# Shaping a nanobody against a putative pre-16S rRNA nuclease

A phenylalanine on a strand of the target sits at the heart of this site, with the nanobody's CDR2 loop gathered around it and the target's helices alongside. The target is a putative pre-16S rRNA nuclease from Chloroflexota, possibly a single domain of it.

Target sequence: MRIMGLDLGSRRIGIAIGDSITGFAFPSDVIFRKDEKADISAILSQIKKNQIGQLVIGMPISMNGKKGQQAEATLQFIDLLKKQSTIDIQTWDERLTTVEANRRLREAGSGKIQKGIEDAVAASILLQAFLDSQRSYAL

Starting nanobody: QVQLVESGGGLVQPRGSLRLSCAASGFTFPIVLVSWYRQAPGKEREMVSTISFILDRTNYSDSVKGRFTISRDNAKNTVYLHMNSLKPEDTAVYYCNARSIDDGPWGQGTQVTVSS

Predicted complex (target, then binder):
């Protein structure tokens, strides 16, 4: 069974895929956002294509208004997804993974990166943190 | 043209050792993850070991943990599977799979046979 991680940005959605067999997430794709209807349709297509059984979506947690607006936008996006799919959706606190994501991108040192690859890498780091938490607690 | 070439398989006695190689070429984007899988006759393909280049981490299935080691040589663009303390149950065709954002090809496989 496969799990999909989503990094919801204002212009792009980073996509990562992982499974319980390898225990690792990998960057898979980037959606260049158009409108909510198109974005949802693209995600549903990815879910079907990759036989995804669970979504993990990054939640930007904030103690002030701007970051609170990003969290509300994420919740609204989730509500729209739930109207069109019964897939299990989990949110994950991305505050801890954002610092790690930036560090790993700097350490990778890729000089020529296709536009959007950093979003897919961020999604994979987010999804990996979720996968690690599930293994640790189950033991 | 993306290519993965496995090598290093063969016939070995129990408790023996082998080193498998997975040489990668032709990728447009950096490889982020390489996995070794194996498939014994009449069984489903199963994961053996994985190395994540993004996370700089390795993982192993319980059946090989402590006996197998996955490693990489970036200069040669090659990933290795060092197999020690081999058992007849390790007999299978071993495949590598490499992931980049655009592609996730498989190699053709290399046979490992551990005599009983």
């Amino acid at each position: 069974m496969r799990i999909m991680g989503l990094d919801l940005g204002s212009r792009r959605i980073g996509i990562a895929i992982g499974d319980s067999i390898t225990g690792f997430a990998f960057p898979s794709d980037v959606i260049f956002r158009k409108d909510e209807k198109a974005d949802i349709s693209a995600i549903l297509s990815q879910i079907k294509k990759n036989q995804i059984g669970q979504l993990v979506i990054g939640m930007p947690i904030s103690m002030n208004g701007k970051k609170g607006q990003q969290a509300e936008a994420t919740l609204q996006f989730i509500d729209l997804l739930k109207k069109q799919s019964t897939i299990d959706i989990q949110t994950w606190d991305e505050r801890l993974t954002t610092v790690e994501a930036n560090r790993r991108l700097r350490e990778a040192g890729s000089g020529k990166i296709q536009k959007g690859i950093e979003d897919a890498v961020a999604a994979s780091i987010l999804l990996q943190a979720f996968l690690d938490s599930q293994r640790s607690y189950a033991l | 043209q993306v290519q993965l070439v496995e090598s290093g398989g063969g016939l070995v006695q129990p408790r023996g050792s082998l080193r498998l190689s997975c040489a990668a070429s032709g990728f447009t984007f950096p490889i982020v993850l390489v996995s070794w899988y194996r498939q014994a006759p009449g069984k489903e393909r199963e994961m053996v070991s994985t190395i994540s280049f993004i996370l700089d981490r390795t993982n192993y299935s319980d059946s090989v943990k402590g006996r197998f080691t996955i490693s990489r040589d970036n200069a040669k663009n090659t990933v290795y599977l060092h197999m020690n303390s081999l058992k007849p149950e390790d007999t299978a065709v071993y495949y590598c799979n490499a992931r980049s954002i655009d592609d996730g090809p498989w190699g053709q496989g290399t046979q490992v046979t551990v005599s009983s």

Every structure and effect on binding here is computed by a predictive model rather than measured. Each mutant is compared with the parent, the best design so far. Substitutions are always in the binder, and numbering runs sequentially along each chain instead of following an antibody scheme.

## 1. R57->Y

Q: Binder R57, in CDR2, lies against that phenylalanine, target F24, and forms a salt bridge with target D132. What does tyrosine do here?

A: It is predicted to weaken binding greatly, and the mutant cannot be placed reliably. The lost salt bridge and the rigid, bulky ring are both possible causes.

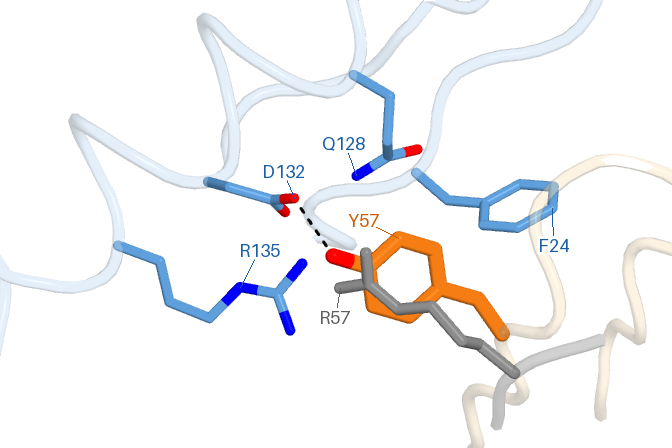
R57->Y beside target F24, Q128, D132 and R135, with the old side chain gray, the new one orange and target residues blue. These views use one predicted model apiece and draw its polar contacts as dashes; a bond that most other predictions lack is treated as absent in the text.

## 2. S52->L

Q: The binder's small S52, in CDR2, also touches target F24. How does a larger, hydrophobic leucine fare?

A: The mutant ranks far worse, with no dependable binding geometry. There may be too little room beside the target ring for leucine.

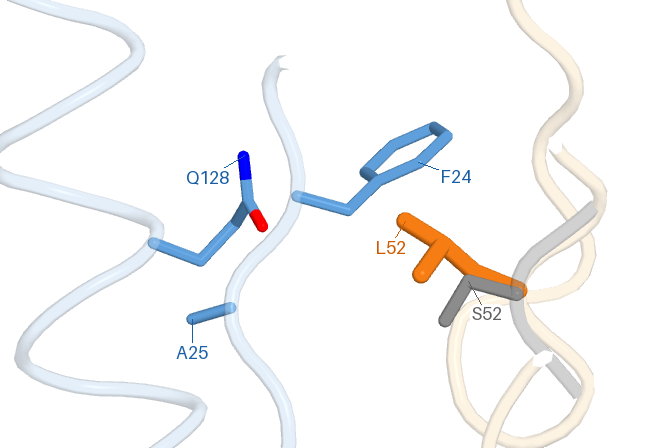
S52->L, laid onto the parent's pose, near target F24, A25 and Q128.

## 3. L33->W

Q: In CDR1, binder L33 rests on target F26. What happens with tryptophan in its place?

A: The substitution is predicted to be deleterious. The modelled complex is uncertain, but the broad indole may crowd a spot that leucine already fills.

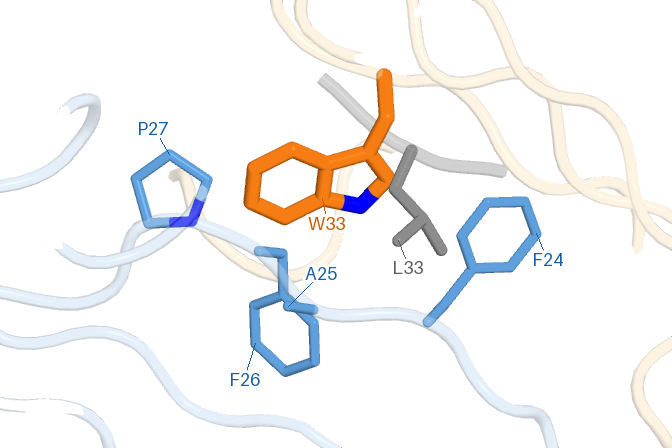
L33->W with target F24, A25, F26 and P27.

## 4. I54->E/D56->I

Q: In CDR2, the backbone of binder I54 hydrogen-bonds to target R104, which binder D56 only grazes. What if position 54 becomes glutamate and 56 isoleucine?

A: The calculation strongly disfavors the pair and finds no convincing placement. Glutamate may be poorly solvated against the target, though neither substitution is tested alone.

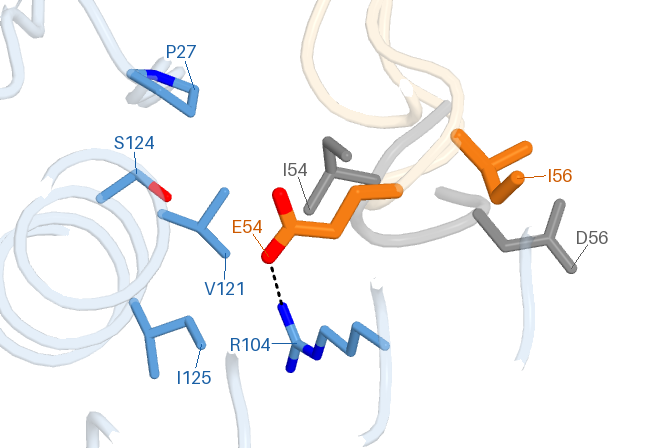
I54->E/D56->I with target P27, R104, V121, S124 and I125.

## 5. R99->D

Q: Binder R99, in CDR3, leans on target F26. What follows from a short, negatively charged aspartate?

A: This mutant is expected to be a much weaker binder, and its position on the target is unresolved. Aspartate probably lacks the reach to cover the aromatic ring as arginine does.

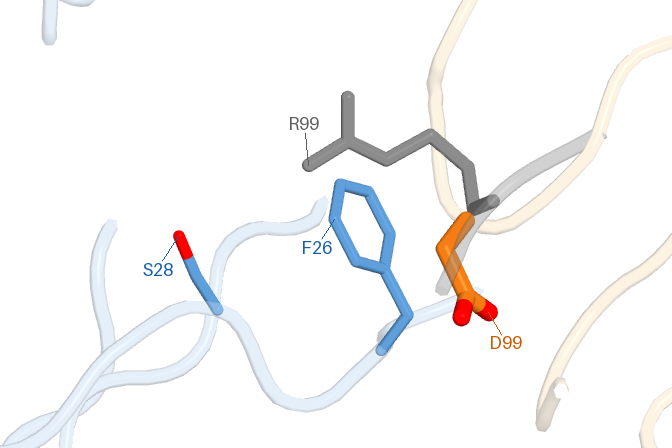
R99->D near target F26 and S28.

## 6. D56->M/N59->S

Q: Binder D56 brushes target R104, while binder N59 hydrogen-bonds to the backbone of target T22 and touches target F24. How do methionine and serine compare at these CDR2 positions?

A: Together they rank worse, without a trustworthy pose. Serine may be too short to keep the hydrogen bond, but methionine could also contribute.

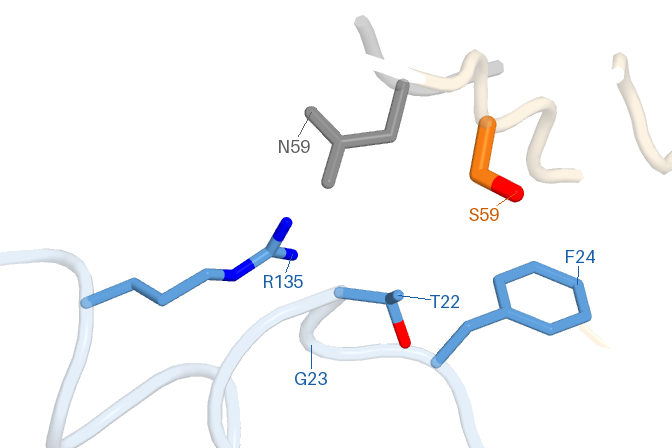
N59->S with target T22, G23, F24 and R135.

## 7. R57->G

Q: Glycine removes the side chain with which binder R57 meets target F24 and D132. What is the effect?

A: The change is predicted to be neutral, and the parent stays. Glycine hardly reaches target F24. Binder L55 trades target F24 for I125, binder L33 picks up target F24, and binder I101 meets target S28. The salt bridge thus looks dispensable, suggesting that tyrosine's problem is its shape.

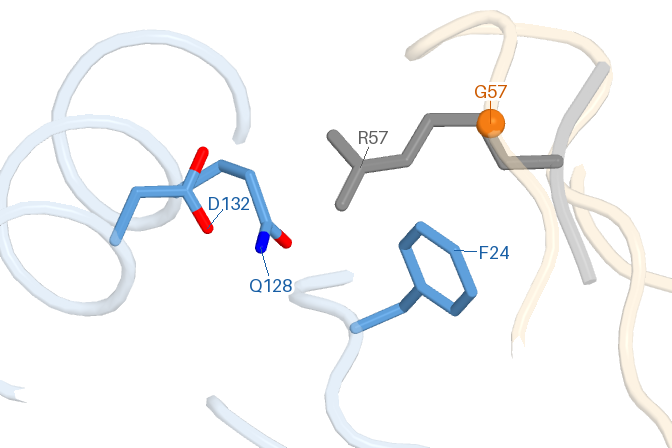
R57->G beside target F24, Q128 and D132.

## 8. F29->Y

Q: Binder F29, in CDR1, sits against Q114 in a target loop. What does adding a hydroxyl to its ring do?

A: It is predicted to be beneficial, and this mutant becomes the parent. Tyrosine keeps the contact with target Q114, while binder L33 gains target F24 and binder I101 gains target D29. No new hydrogen bond appears, so the local contacts do not explain the gain.

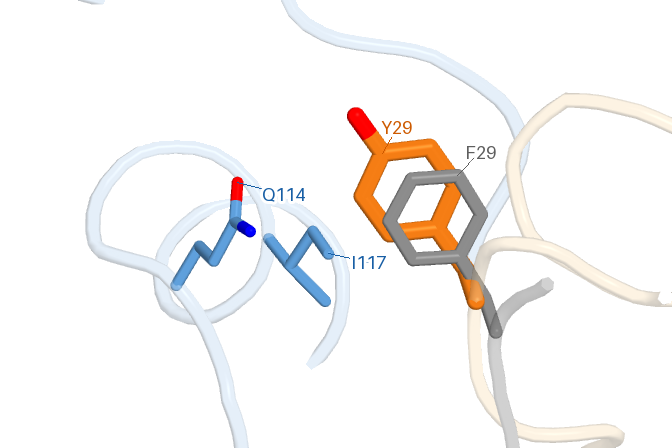
F29->Y with target Q114 and I117.

## 9. R99->A

Q: Binder R99 covers target F26 but also lies near the positive charge of target R2. How does a small, uncharged alanine perform?

A: It ranks far worse and yields no reliable complex. Any relief from charge repulsion seems outweighed by losing the long side chain over target F26.

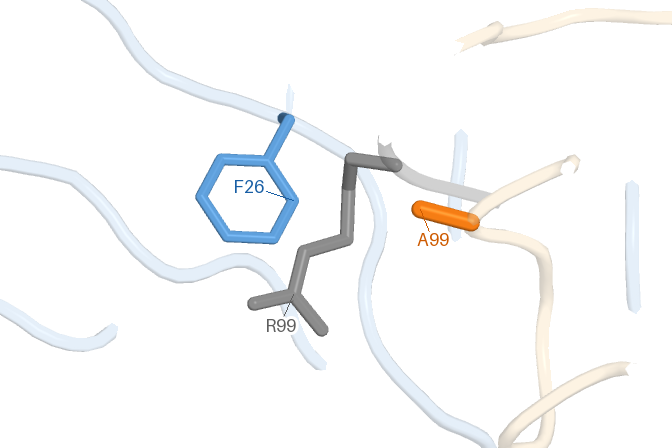
R99->A beside target F26.

## 10. V32->W

Q: Binder V32, in CDR1, touches target P27. What comes of a much larger tryptophan?

A: The calculation favors it, and W32 is carried forward. It contacts target F26 and P27 on the strand and L105, A108 and I117 on the helices, and hydrogen-bonds to the backbone of target P27. Binder P30 gains target G111, while the contacts gained in mutant 8 disappear. The indole probably fills a hydrophobic hollow that valine leaves open.

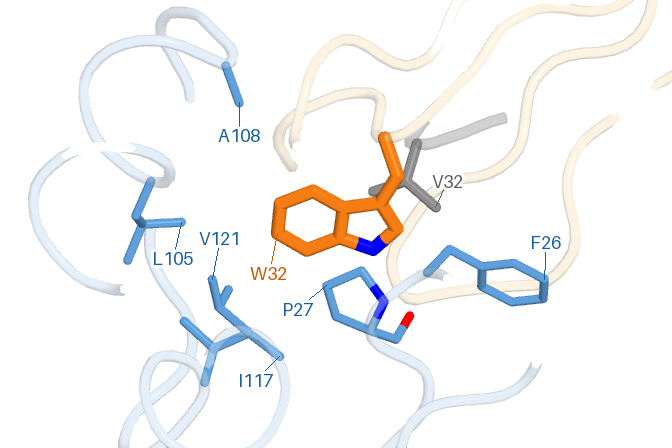
V32->W among target F26, P27, L105, A108, I117 and V121.

## 11. N59->H

Q: Binder N59 bonds to the backbone of target T22 and lies against target F24. How does histidine, another polar residue, fare?

A: It is predicted to weaken binding sharply, leaving the pose in doubt. The backbone hydrogen bond may need asparagine's particular length and geometry, which would also fit mutant 6.

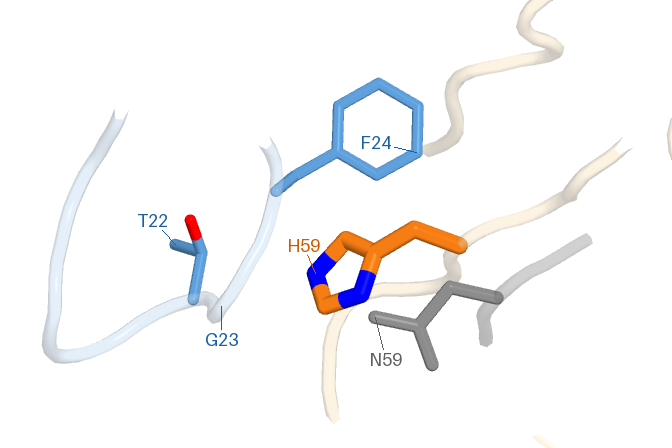
N59->H with target T22, G23 and F24.

## 12. L55->F/I101->F

Q: Binder L55, in CDR2, touches target F24 and Q128, and its backbone bonds to target R104. Binder I101, in CDR3, touches target Q114 and I117. What if both become phenylalanine?

A: The pair is predicted to strengthen binding and enters the parent. Binder F55 lies against target R104, S124, I125 and Q128, and binder F101 against target P27, S28 and I117. Binder Y29, P30 and W32 add contacts with target Q114, I117 and V121, respectively. The broader rings probably fit the surface more fully, but neither can be credited alone.

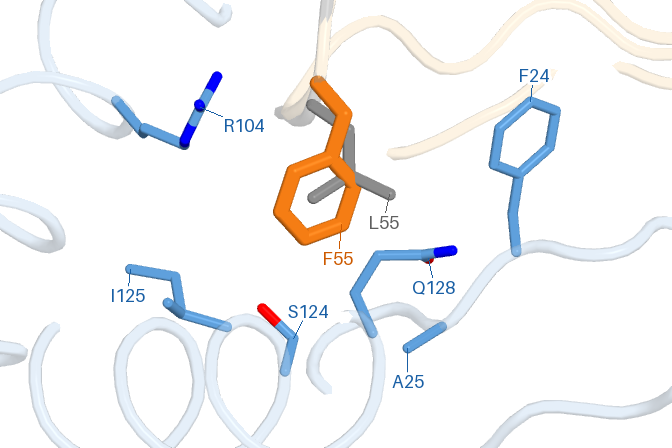
L55->F with target F24, A25, R104, S124, I125 and Q128.

## 13. F55->D

Q: Binder F55 now spans target R104, S124, I125 and Q128. What does aspartate do near that arginine?

A: The mutant is expected to be a weaker binder. Aspartate finds no lasting partner, and binder I54 loses both its backbone bond to target R104 and its contact with target V121, although binder L33 gains target F24. This patch appears to reward packing more than an opposite charge.

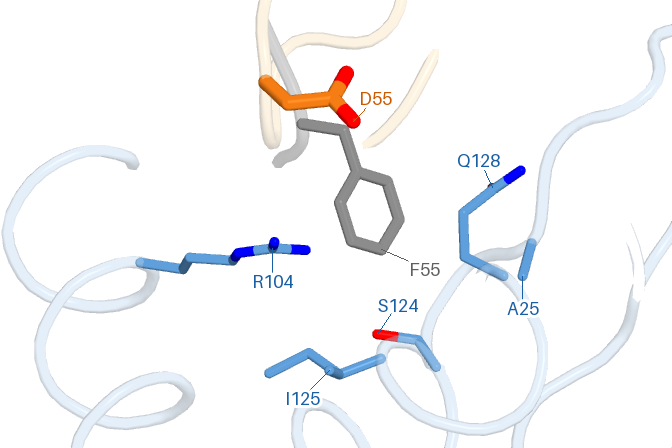
F55->D with target A25, R104, S124, I125 and Q128.

## 14. F55->K

Q: What if a long, positively charged lysine replaces binder F55 on the same helical patch?

A: This is predicted to be strongly deleterious. Lysine makes no stable contact and the nanobody shifts. Despite some new contacts elsewhere, binder T28 and P30 let go of target K112 and G111. Repulsion from target R104 may compound the loss of the ring.

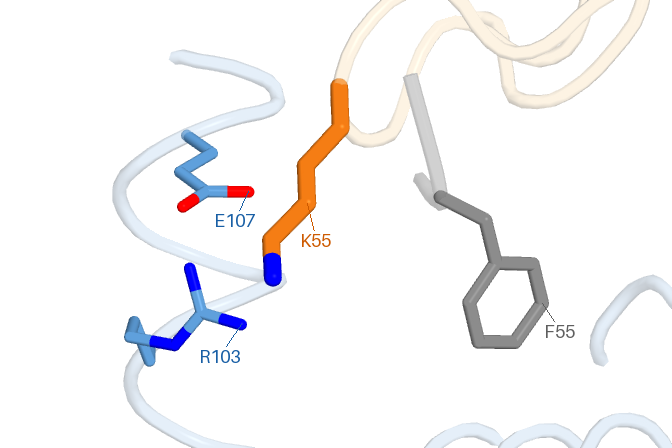
F55->K, with the parent laid onto the new pose, near target R103 and E107.

## 15. L33->P

Q: Binder L33 rests on target F26, next to binder W32. What is the effect of proline?

A: It ranks far worse. Proline still touches target F26, but the pose moves. Binder I31 and F101 gain contacts, while binder T28 loses its backbone bond to target K112 and binder P30 leaves target G111 and I117. Proline's constrained backbone probably distorts CDR1.

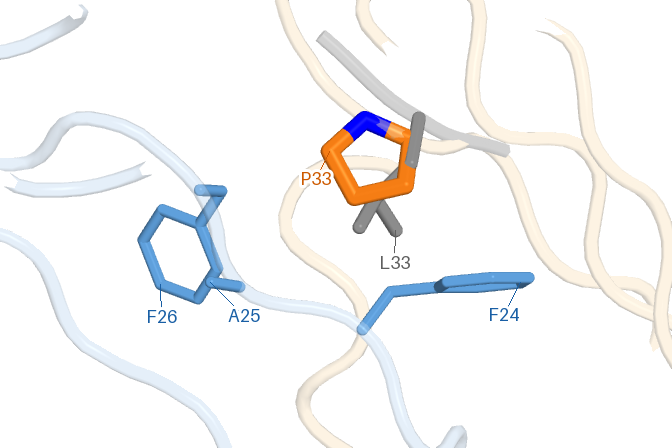
L33->P with target F24, A25 and F26.

## 16. R99->L

Q: Binder R99 still lies on target F26, close to target R2. How does leucine, uncharged but larger than alanine, compare?

A: The calculation disfavors it, even though leucine keeps contact with target F26. The penalty is milder than for aspartate or alanine in earlier parents, suggesting that hydrophobic bulk replaces only part of what arginine's length and flat end provide.

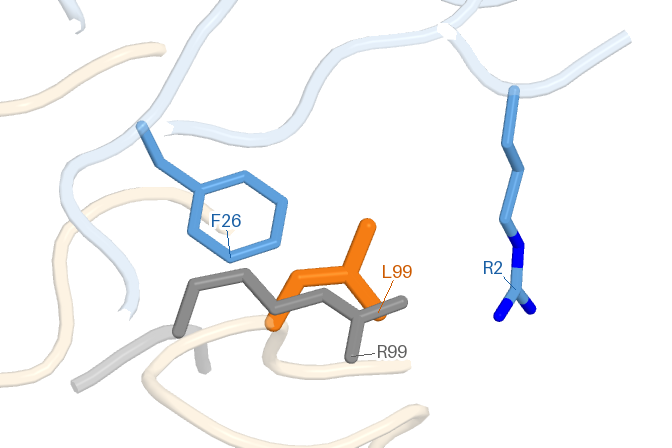
R99->L near target R2 and F26.

## 17. T28->E

Q: Binder T28, in CDR1, packs against target K112, and their backbones share a hydrogen bond. What does glutamate do beside this lysine?

A: It ranks about the same, so the parent keeps threonine. The backbone bond persists, the packing goes and no salt bridge forms, while binder F101 gains target D29. The backbone may matter more than the side chain here.

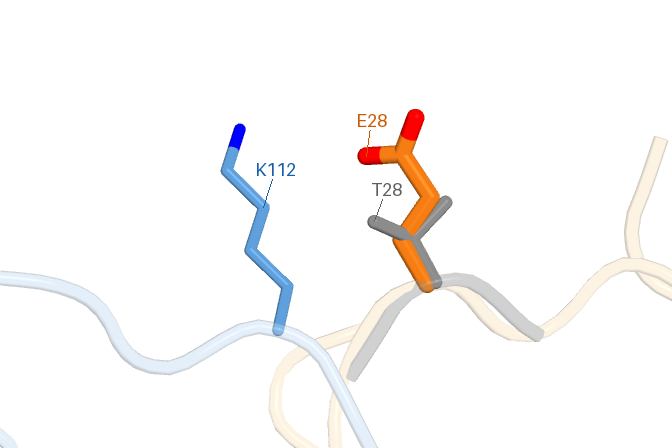
T28->E beside target K112.

## 18. S52->M

Q: Binder S52 sits against target F24. How does a flexible, unbranched methionine fare?

A: The mutant is expected to be a far weaker binder. Methionine touches target F24, but binder M47 loses target I21 and binder T50 loses target T22. Extra bulk probably pushes these neighbours off the target, in keeping with the leucine result.

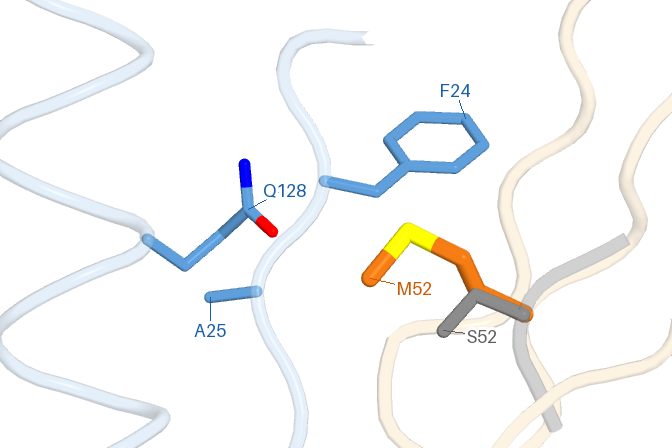
S52->M with target F24, A25 and Q128.

## The resulting design

The best design carries F29->Y/V32->W/L55->F/I101->F. It ranks far better than the start, and its interface is predicted with confidence.

Final nanobody: QVQLVESGGGLVQPRGSLRLSCAASGFTYPIWLVSWYRQAPGKEREMVSTISFIFDRTNYSDSVKGRFTISRDNAKNTVYLHMNSLKPEDTAVYYCNARSFDDGPWGQGTQVTVSS

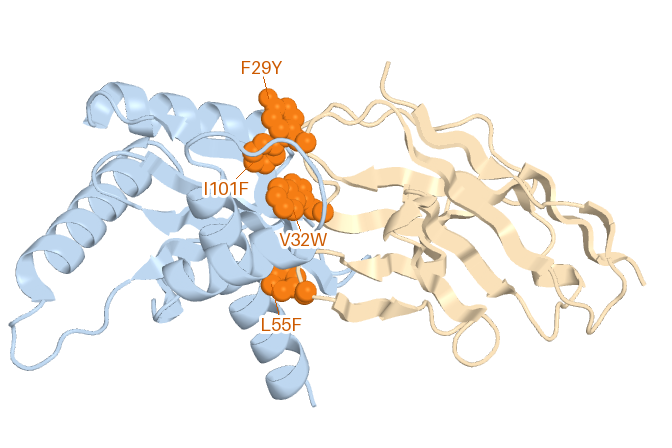
The whole final complex, with the target pale blue, the binder pale orange and side chains that differ from the start as orange spheres.

## What this target wants from a binder

The predictions favor large aromatic side chains on and beside the target's helices. Binder W32 is the clearest case, bridging strand and helices while bonding to the backbone of target P27. Binder F55 and F101 are favored as a pair, and tyrosine is preferred to phenylalanine at binder position 29.

Around target F24 and F26, the predictions favor what the nanobody already has: a small serine at 52, a hydrogen-bonding asparagine at 59, leucine at 33 and a long arginine at 99, despite the nearby like charge. The binder tolerates glutamate at 28 and glycine at 57, without predicted gain.

The binder changes to avoid, by these calculations, are bulk at 52, tyrosine at 57, histidine at 59, tryptophan or proline at 33, shorter side chains at 99 and a charge of either sign at 55.